A methionine on a helix of the target, an MmcQ/YjbR family DNA-binding protein from an unclassified Sphingomonas, met both the framework and CDR2 of the starting nanobody. It belonged to a largely helical site that mixed hydrophobic and acidic side chains. All structures were computed, and every judgement of binding came from a prediction about the interface, not a measurement.

Target sequence: MVDPMSHAAAAALPETAERLSHGSPGFHIVKGRFFAYFWDNHHADGEIAVLVKTSGTAEQAMLIEADPDCYFKPAYLGPSGWVAMRVNGADTDWDRVEDRIAVSWEMIAPSRLLEIGGR

Starting nanobody: QVQLQESGGGLVQAGGSLRLSCAASGSDVYIRGAGWYRQAPGKQRELLASISLQGRAIYADSVKDRFTISRDNAKNTVYLQINSLKPEDTAVYYCNSNNNDFDEEPHEYWGQGTQVTVSS

Modelled complex:
Amino acid sequence: MVDPMSHAAAAALPETAERLSHGSPGFHIVKGRFFAYFWDNHHADGEIAVLVKTSGTAEQAMLIEADPDCYFKPAYLGPSGWVAMRVNGADTDWDRVEDRIAVSWEMIAPSRLLEIGGR
Amino acid sequence: QVQLQESGGGLVQAGGSLRLSCAASGSDVYIRGAGWYRQAPGKQRELLASISLQGRAIYADSVKDRFTISRDNAKNTVYLQINSLKPEDTAVYYCNSNNNDFDEEPHEYWGQGTQVTVSS
């Protein structure tokens, strides 16, 4: 189990800042929107999870359907299309978590920071 | 006006294949994350596949073994390969992107759709 790996991956993304949100780490574009949260038993749900944005509830549902052991609908942010990834176990697929963090970041990042946008 | 433009639809026999394309009109629009949807008469629009800017794809269970989403970022184009088509796949197919480079606020872009008709 490596909590620091997902934290470091989020922090390494360009123009990203960390702020505690209700006692849990949140990651956001500097002067911008949040794209990830790290929840450890947040709201007493018994889960250790990384929350990331999706394009909406349709994509959220697709992820949950594809791997319900990994993905679930989080409290509060779930209705907005965020999805949670369980990271409770030592066998967590951290590469997949890091990929989803990057995808979430690129949904809201300024275009000049995107490799194919090139500005 | 900036629009996504779908192409590649048509009439095909069951078991056949089509490759749908989605391109942005205008040089200032860049497709970030994209999705392919379809809507059959009398049904709700459903998400079939989505792809991130870096090429990470996810699929609806109903199509995951027959459809492939891909992208060519040099051409600013997203594709949906639709194989082993069944009459149930008959629908208007739409692409969308909900992030772009030139808007001050987040914006969804949709195309006009391309008809896919699968005959038995």

Numbering runs sequentially along each chain, not by an antibody scheme. Initially, binder L47 and I58 flanked that methionine, target M62, while binder R32 hydrogen-bonded to the backbone of target E106 and A109. Each mutant was compared with the parent sequence, the best design up to that point. Residues below are the binder's unless assigned to the target.

## Mutant 1: R32W+S52V

R32W+S52V was expected to be a far weaker binder. Tryptophan could not reproduce arginine's hydrogen bonding, and valine added a branched side chain where S52 lay against target V103. No reliable pose emerged, so either substitution could have been responsible.

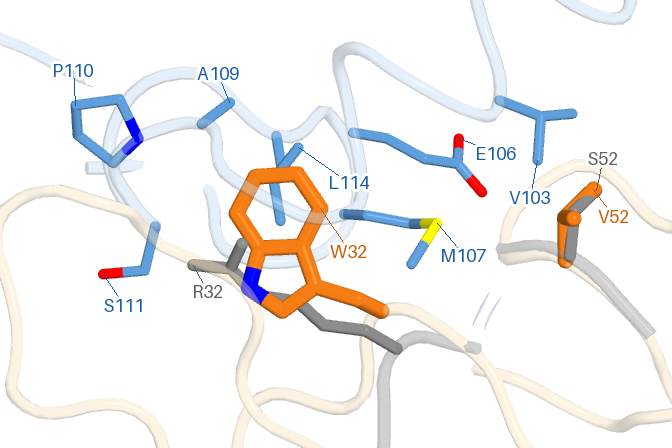
R32W+S52V overlaid on the parent's pose near target V103, E106 and L114, with old side chains gray, new ones orange and target residues blue. Only one of the repeated predictions is pictured each time, with dashes for its possible hydrogen bonds; some don't hold up in repeat predictions, and the text doesn't count them.

## Mutant 2: S52G+I58R

S52G+I58R was predicted to be very harmful. I58 had rested on target E59, M62 and L63, a mostly hydrophobic patch that plausibly disfavored a charged group, while glycine removed the side chain facing target V103. The complex could not be modelled with confidence.

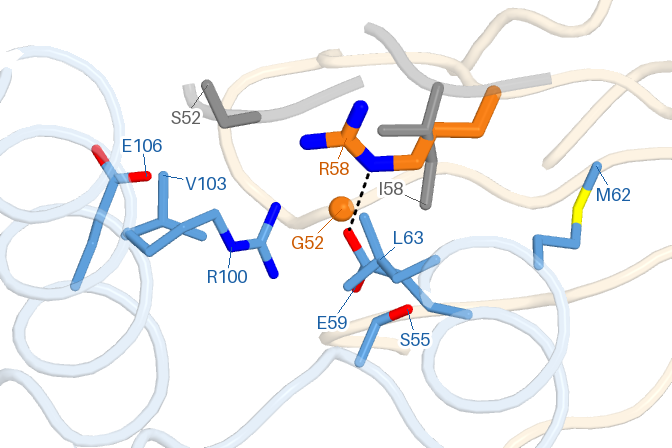
S52G+I58R beside target M62, L63 and V103.

## Mutant 3: Q54R+N100K

Q54R+N100K was a better predicted binder and became the parent sequence. Whereas Q54 had grazed target E106, R54 formed a salt bridge with target D99 and lay along A102, V103, E106 and R119. A long cationic side chain seemed suited to this acidic helix. However, K100 also gained contacts, with target I108 and the like-charged R33, so neither substitution could be credited alone.

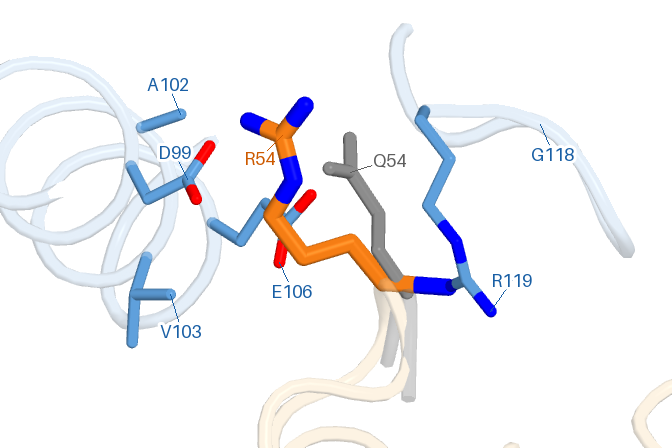
Q54R among target D99, A102, V103 and E106.

## Mutant 4: R56G+I58H

R56G+I58H gave a much poorer predicted binder, with no dependable pose. Glycine deleted the side chain that had paired with target D99, and histidine brought a polar ring to the position facing target M62 and L63. Both could have contributed.

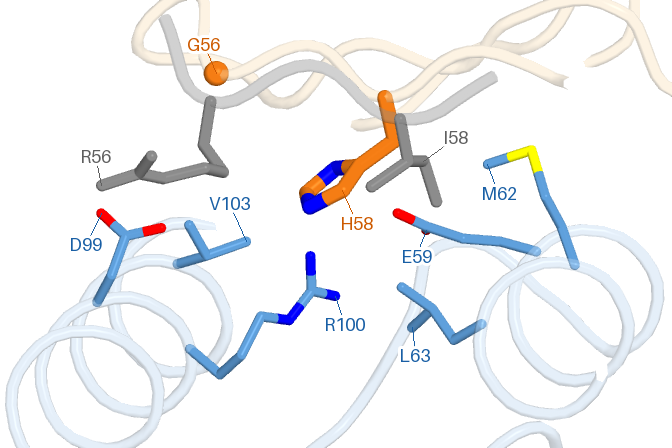
R56G+I58H near target M62, L63 and D99.

## Mutant 5: Y30M+G55W

With Y30M+G55W, the nanobody was expected to be a weaker binder. Both positions gained contacts, M30 with target L114 and I116, and W55 with target R119. Yet R54 lost its salt bridge to target D99 and its contact with V103, suggesting that the neighboring tryptophan may have displaced more than it added.

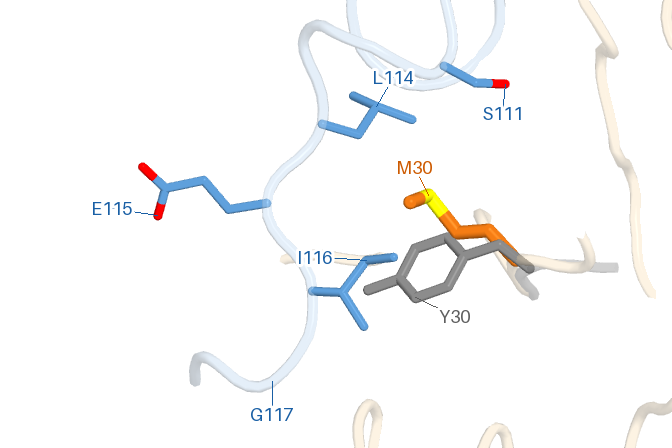
Y30M beside target L114, E115 and I116.

## Mutant 6: G55W+I58R

G55W+I58R was predicted to be severely harmful. No convincing complex remained to explain why, although both substitutions had appeared in earlier setbacks. Arginine again replaced the isoleucine on target M62 and L63, and tryptophan may have restricted the CDR2 loop.

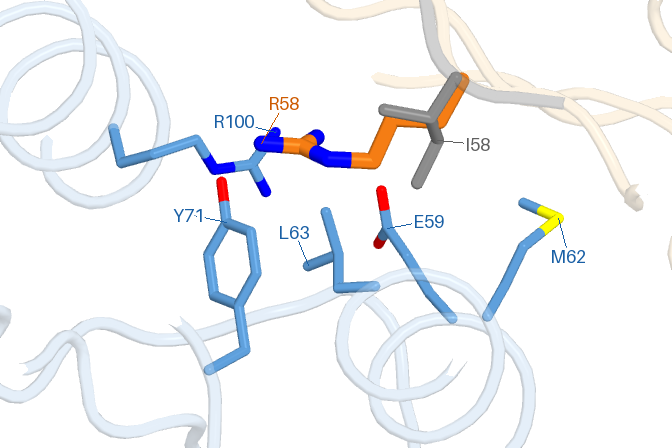
I58R overlaid on the parent's pose near target E59, M62 and L63.

## Mutant 7: R32L+S52A

R32L+S52A was a far poorer predicted binder and could not be placed reliably. Leucine had no way to donate the hydrogen bonds that R32 made to target S111 and the backbone of E106 and A109. That seemed the likelier cause, though the lost hydroxyl at position 52 was not tested separately.

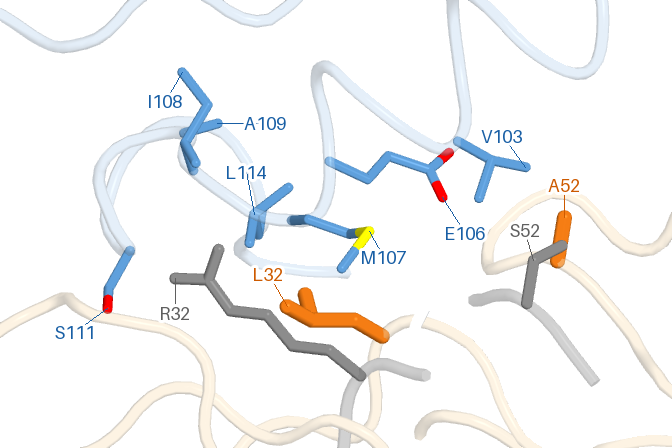
R32L+S52A near target V103, E106, A109 and S111.

## Mutant 8: S50A+L53F

A much weaker binder was expected from S50A+L53F. Alanine removed the hydroxyl bonded to target E59, and phenylalanine enlarged the side chain lying against target E106 and L114. Without a trustworthy pose, a lost bond could not be distinguished from crowding.

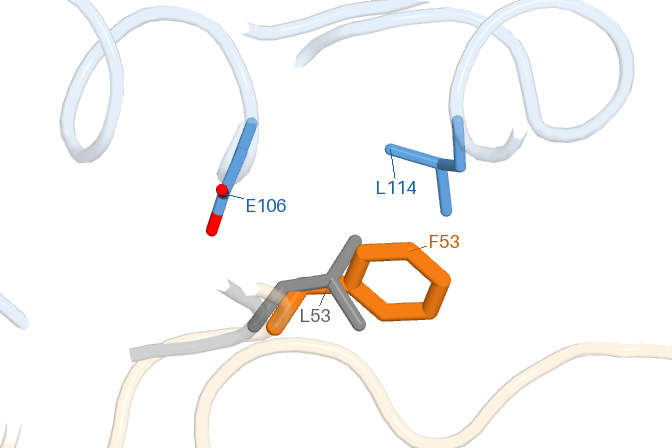
L53F beside target E106 and L114.

## Mutant 9: Y30L+G33N

Y30L+G33N was predicted to be helpful, and both substitutions were carried forward. Y30 had only brushed target E115, whereas L30 settled against target I116, and N33 lightly touched target S55 and M107. Elsewhere, R54 gained a salt bridge with target E106, and N98 a hydrogen bond to the backbone of target S55. Part of the benefit may therefore have been indirect.

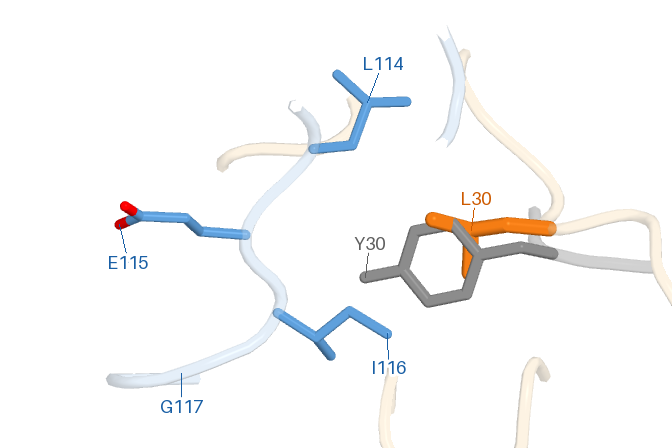
Y30L near target E115 and I116.

## Mutant 10: L53K+E104Y

L53K+E104Y was expected to be a far weaker binder. L53 had contacted target E106 and L114, while E104 had skimmed target R33. Lysine might have seemed a natural partner for the target's glutamate, but no credible pose resulted, and the cause stayed unresolved.

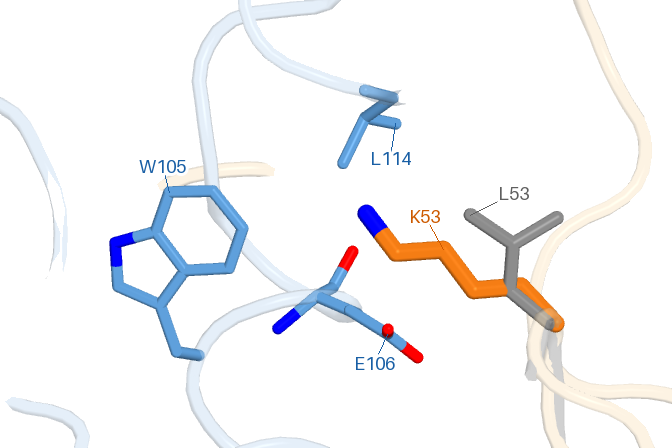
L53K overlaid on the parent's pose near target W105, E106 and L114.

## Mutant 11: R32Q+P106Q

R32Q+P106Q made a poorer predicted binder. Q32 kept none of arginine's hydrogen bonds and scarcely reached target L114 and I116, while position 106 remained peripheral. A new bond from K100 to the backbone of target A109 apparently did not compensate.

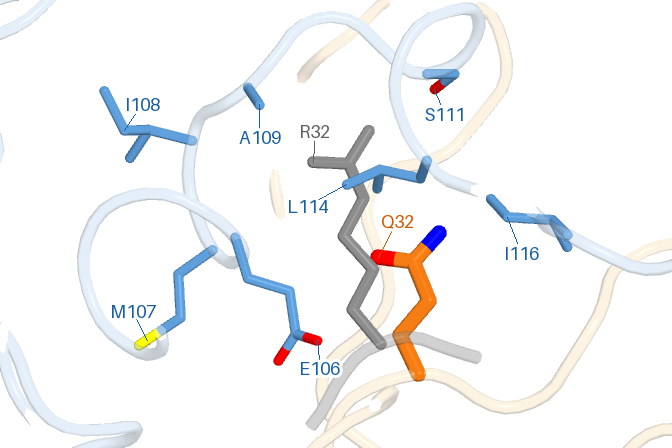
R32Q among target E106, A109, L114 and I116.

## Mutant 12: R32S+I58L

R32S+I58L was predicted to be highly harmful. S32 made only faint contact with target E106 and L114, and arginine's hydrogen bonds disappeared. Because L58 still covered target M62 and L63, the shortening at position 32 was the more probable cause.

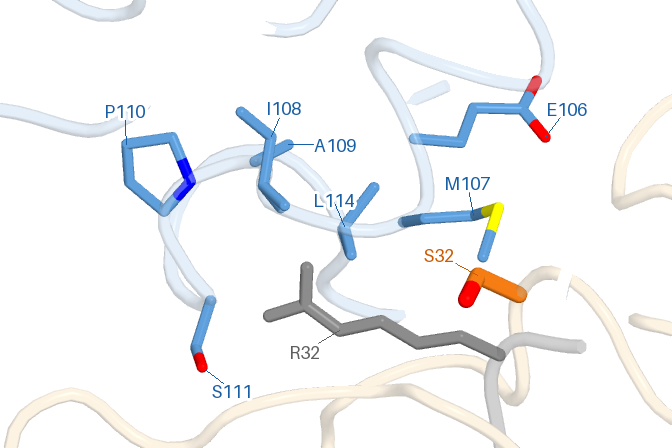
R32S near target E106, A109, S111 and L114.

## Mutant 13: R32L+E104D

R32L+E104D was a much poorer predicted binder. L32 retained contact with target L114 but made no hydrogen bonds, and R54 lost its salt bridge to target E106. D104 gained contacts with target P110 and S111, yet these seemed no substitute for what arginine had supplied.

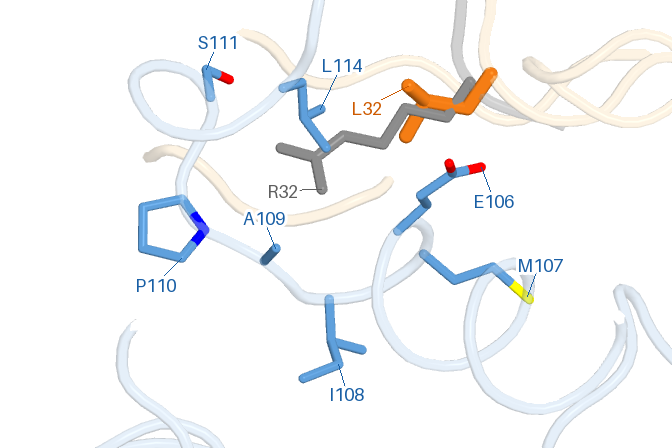
R32L near target E106, P110, S111 and L114.

## Mutant 14: I58K+Y59F

The I58K+Y59F mutant was expected to be a far weaker binder, and its pose was uncertain. Y59 had hardly touched target M62, so suspicion fell mainly on lysine, which, like arginine before it, brought charge to the position facing target M62 and L63.

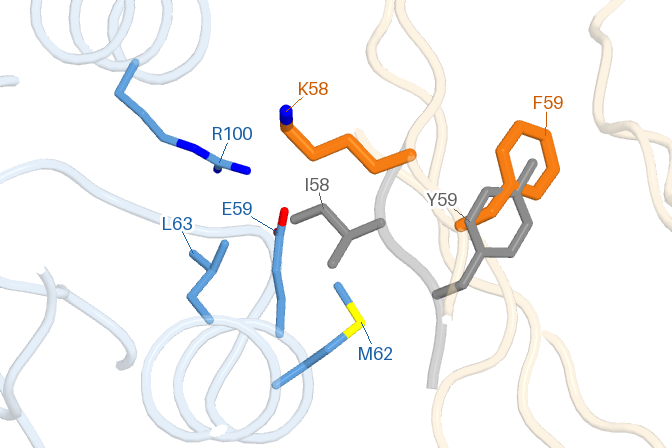
I58K+Y59F beside target E59, M62 and L63.

## Mutant 15: R32L+I58V

R32L+I58V was predicted to be very harmful. V58 still lay against target M62 and L63, but L32 only skirted target E106, M107 and L114. New hydrogen bonds from K100 and E104 apparently failed to offset the missing arginine.

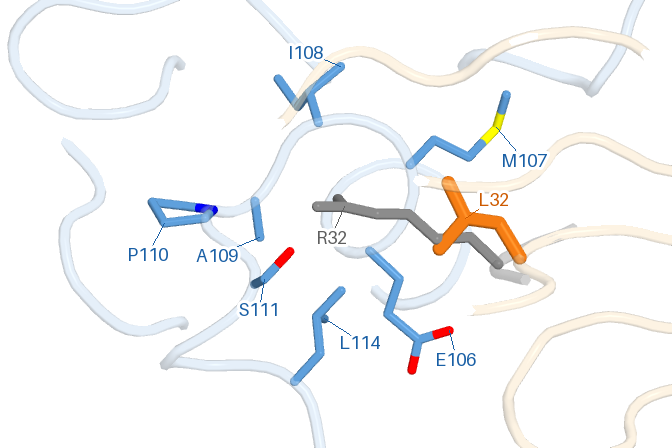
R32L beside target E106, M107 and L114.

## Mutant 16: I58L+E104Q

I58L+E104Q was predicted to be harmless but brought no clear gain, so the parent sequence was kept. L58 contacted target E59 and L63, and the backbone of Q104 bonded to target R33. This tolerance of leucine strengthened the inference that R32S had driven the decline in mutant 12.

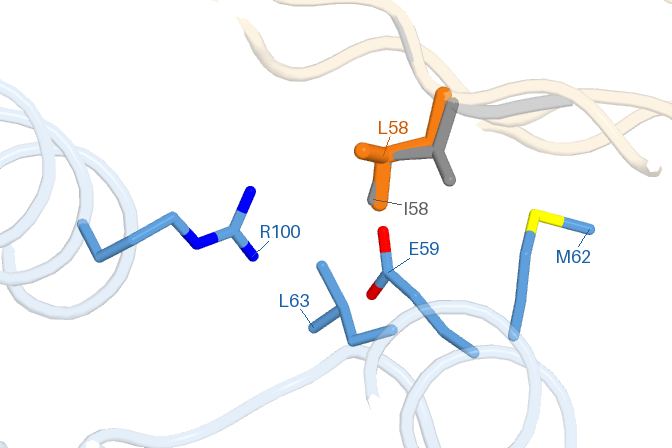
I58L among target E59, M62 and L63.

## Mutant 17: L53S+F102Y

L53S+F102Y was expected to be a stronger binder and became the parent sequence. Where leucine had leaned on target E106 and L114, S53 hydrogen-bonded to the glutamate. Position 102 had no consistent contact before or after, which pointed to serine without isolating it.

The pose also shifted. R32 exchanged its earlier hydrogen bonds for a salt bridge with target E106 and a bond to the backbone of target L114. D28 gained a backbone-to-backbone bond with target I116, and V29 came to rest on target L114.

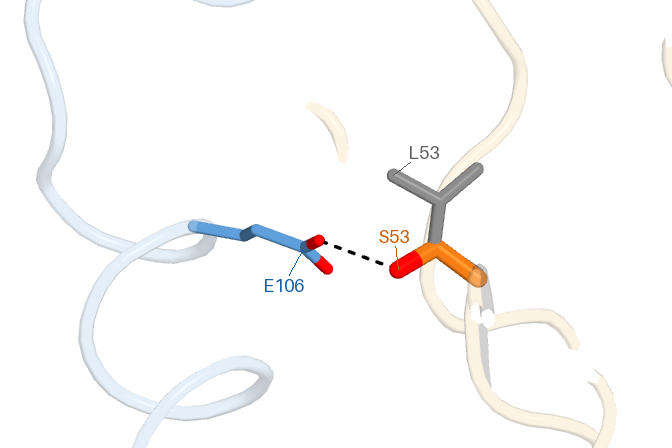
L53S beside target E106, with the old binder overlaid on the new pose.

## Mutant 18: N33K+S50H

N33K+S50H yielded a far poorer predicted binder, lacking a reliable pose. In the parent sequence, N33 and S50 both hydrogen-bonded to target E59. The larger replacements perhaps could not fit there, even though lysine offered a complementary charge.

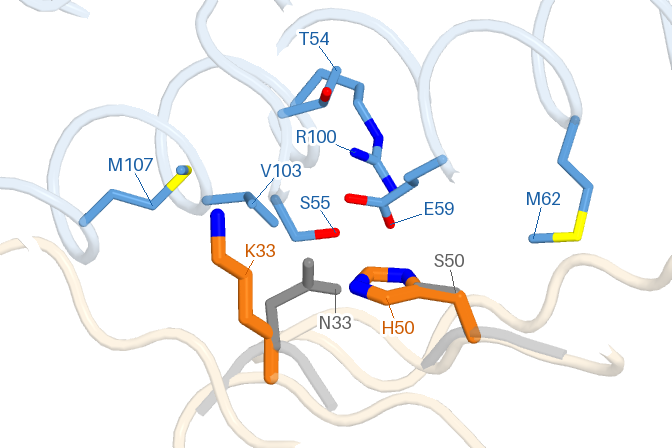
N33K+S50H overlaid on the parent's pose near target E59, V103 and M107.

## Mutant 19: R32E+R54S

R32E+R54S was predicted to be severely harmful. Glutamate reversed the charge that had paired with target E106, and serine removed a second positive charge, by then only loosely associated with target E98, D99 and A102. Repulsion was a reasonable explanation, though no dependable complex was available to support it.

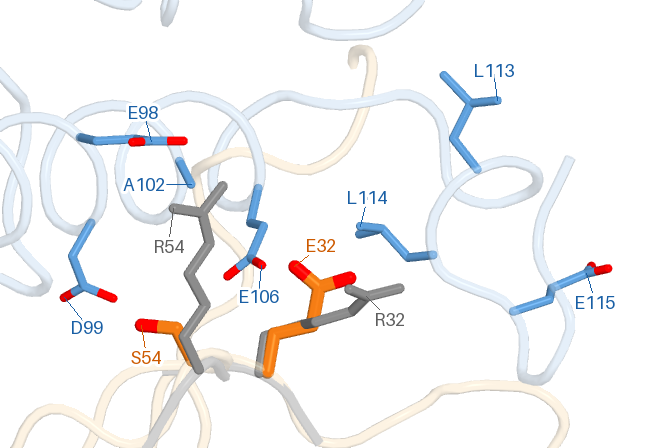
R32E+R54S overlaid on the parent's pose near target D99, E106 and L114.

## The resulting design

Mutant 17 was the best overall and a far better predicted binder than the starting nanobody. It carried Y30L+G33N+L53S+Q54R+N100K+F102Y, and its interface was modelled with confidence.

Final sequence: QVQLQESGGGLVQAGGSLRLSCAASGSDVLIRNAGWYRQAPGKQRELLASISSRGRAIYADSVKDRFTISRDNAKNTVYLQINSLKPEDTAVYYCNSNNKDYDEEPHEYWGQGTQVTVSS

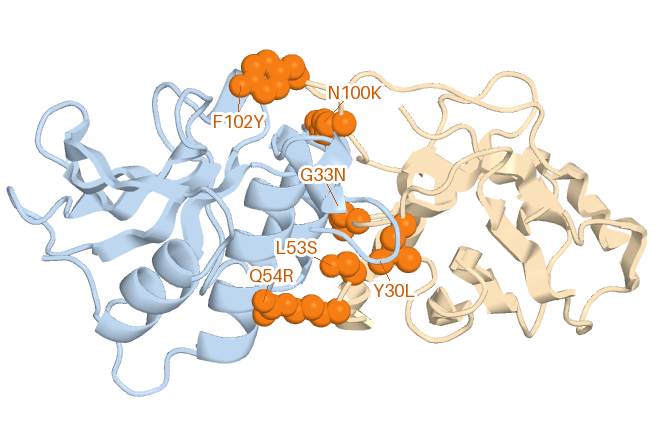
The whole final complex, with the target pale blue, the binder pale orange and side chains that differ from the start as orange spheres.

The predictions favored arginine at binder position 32, where it could reach target E106 and the nearby backbone while lying against L114. Every mutant that replaced it fared worse, although each carried a second substitution. They also favored an aliphatic residue, isoleucine or leucine, at position 58 against the target helix bearing M62 and L63, alongside the unvaried L47.

Around these, the preferred design used small polar side chains to meet the target's acids: N33 and S50 for target E59, S52 for target D99, and S53 for target E106. R56 supplied a salt bridge to target D93. Leucine at 30 and arginine at 54 each arrived in a favorable pair, though neither was a main contact in the final pose. The predictions argued against basic residues or histidine at 58, against added bulk at 50, 53 and 55, and against giving up R32 in exchange for extra CDR3 contacts.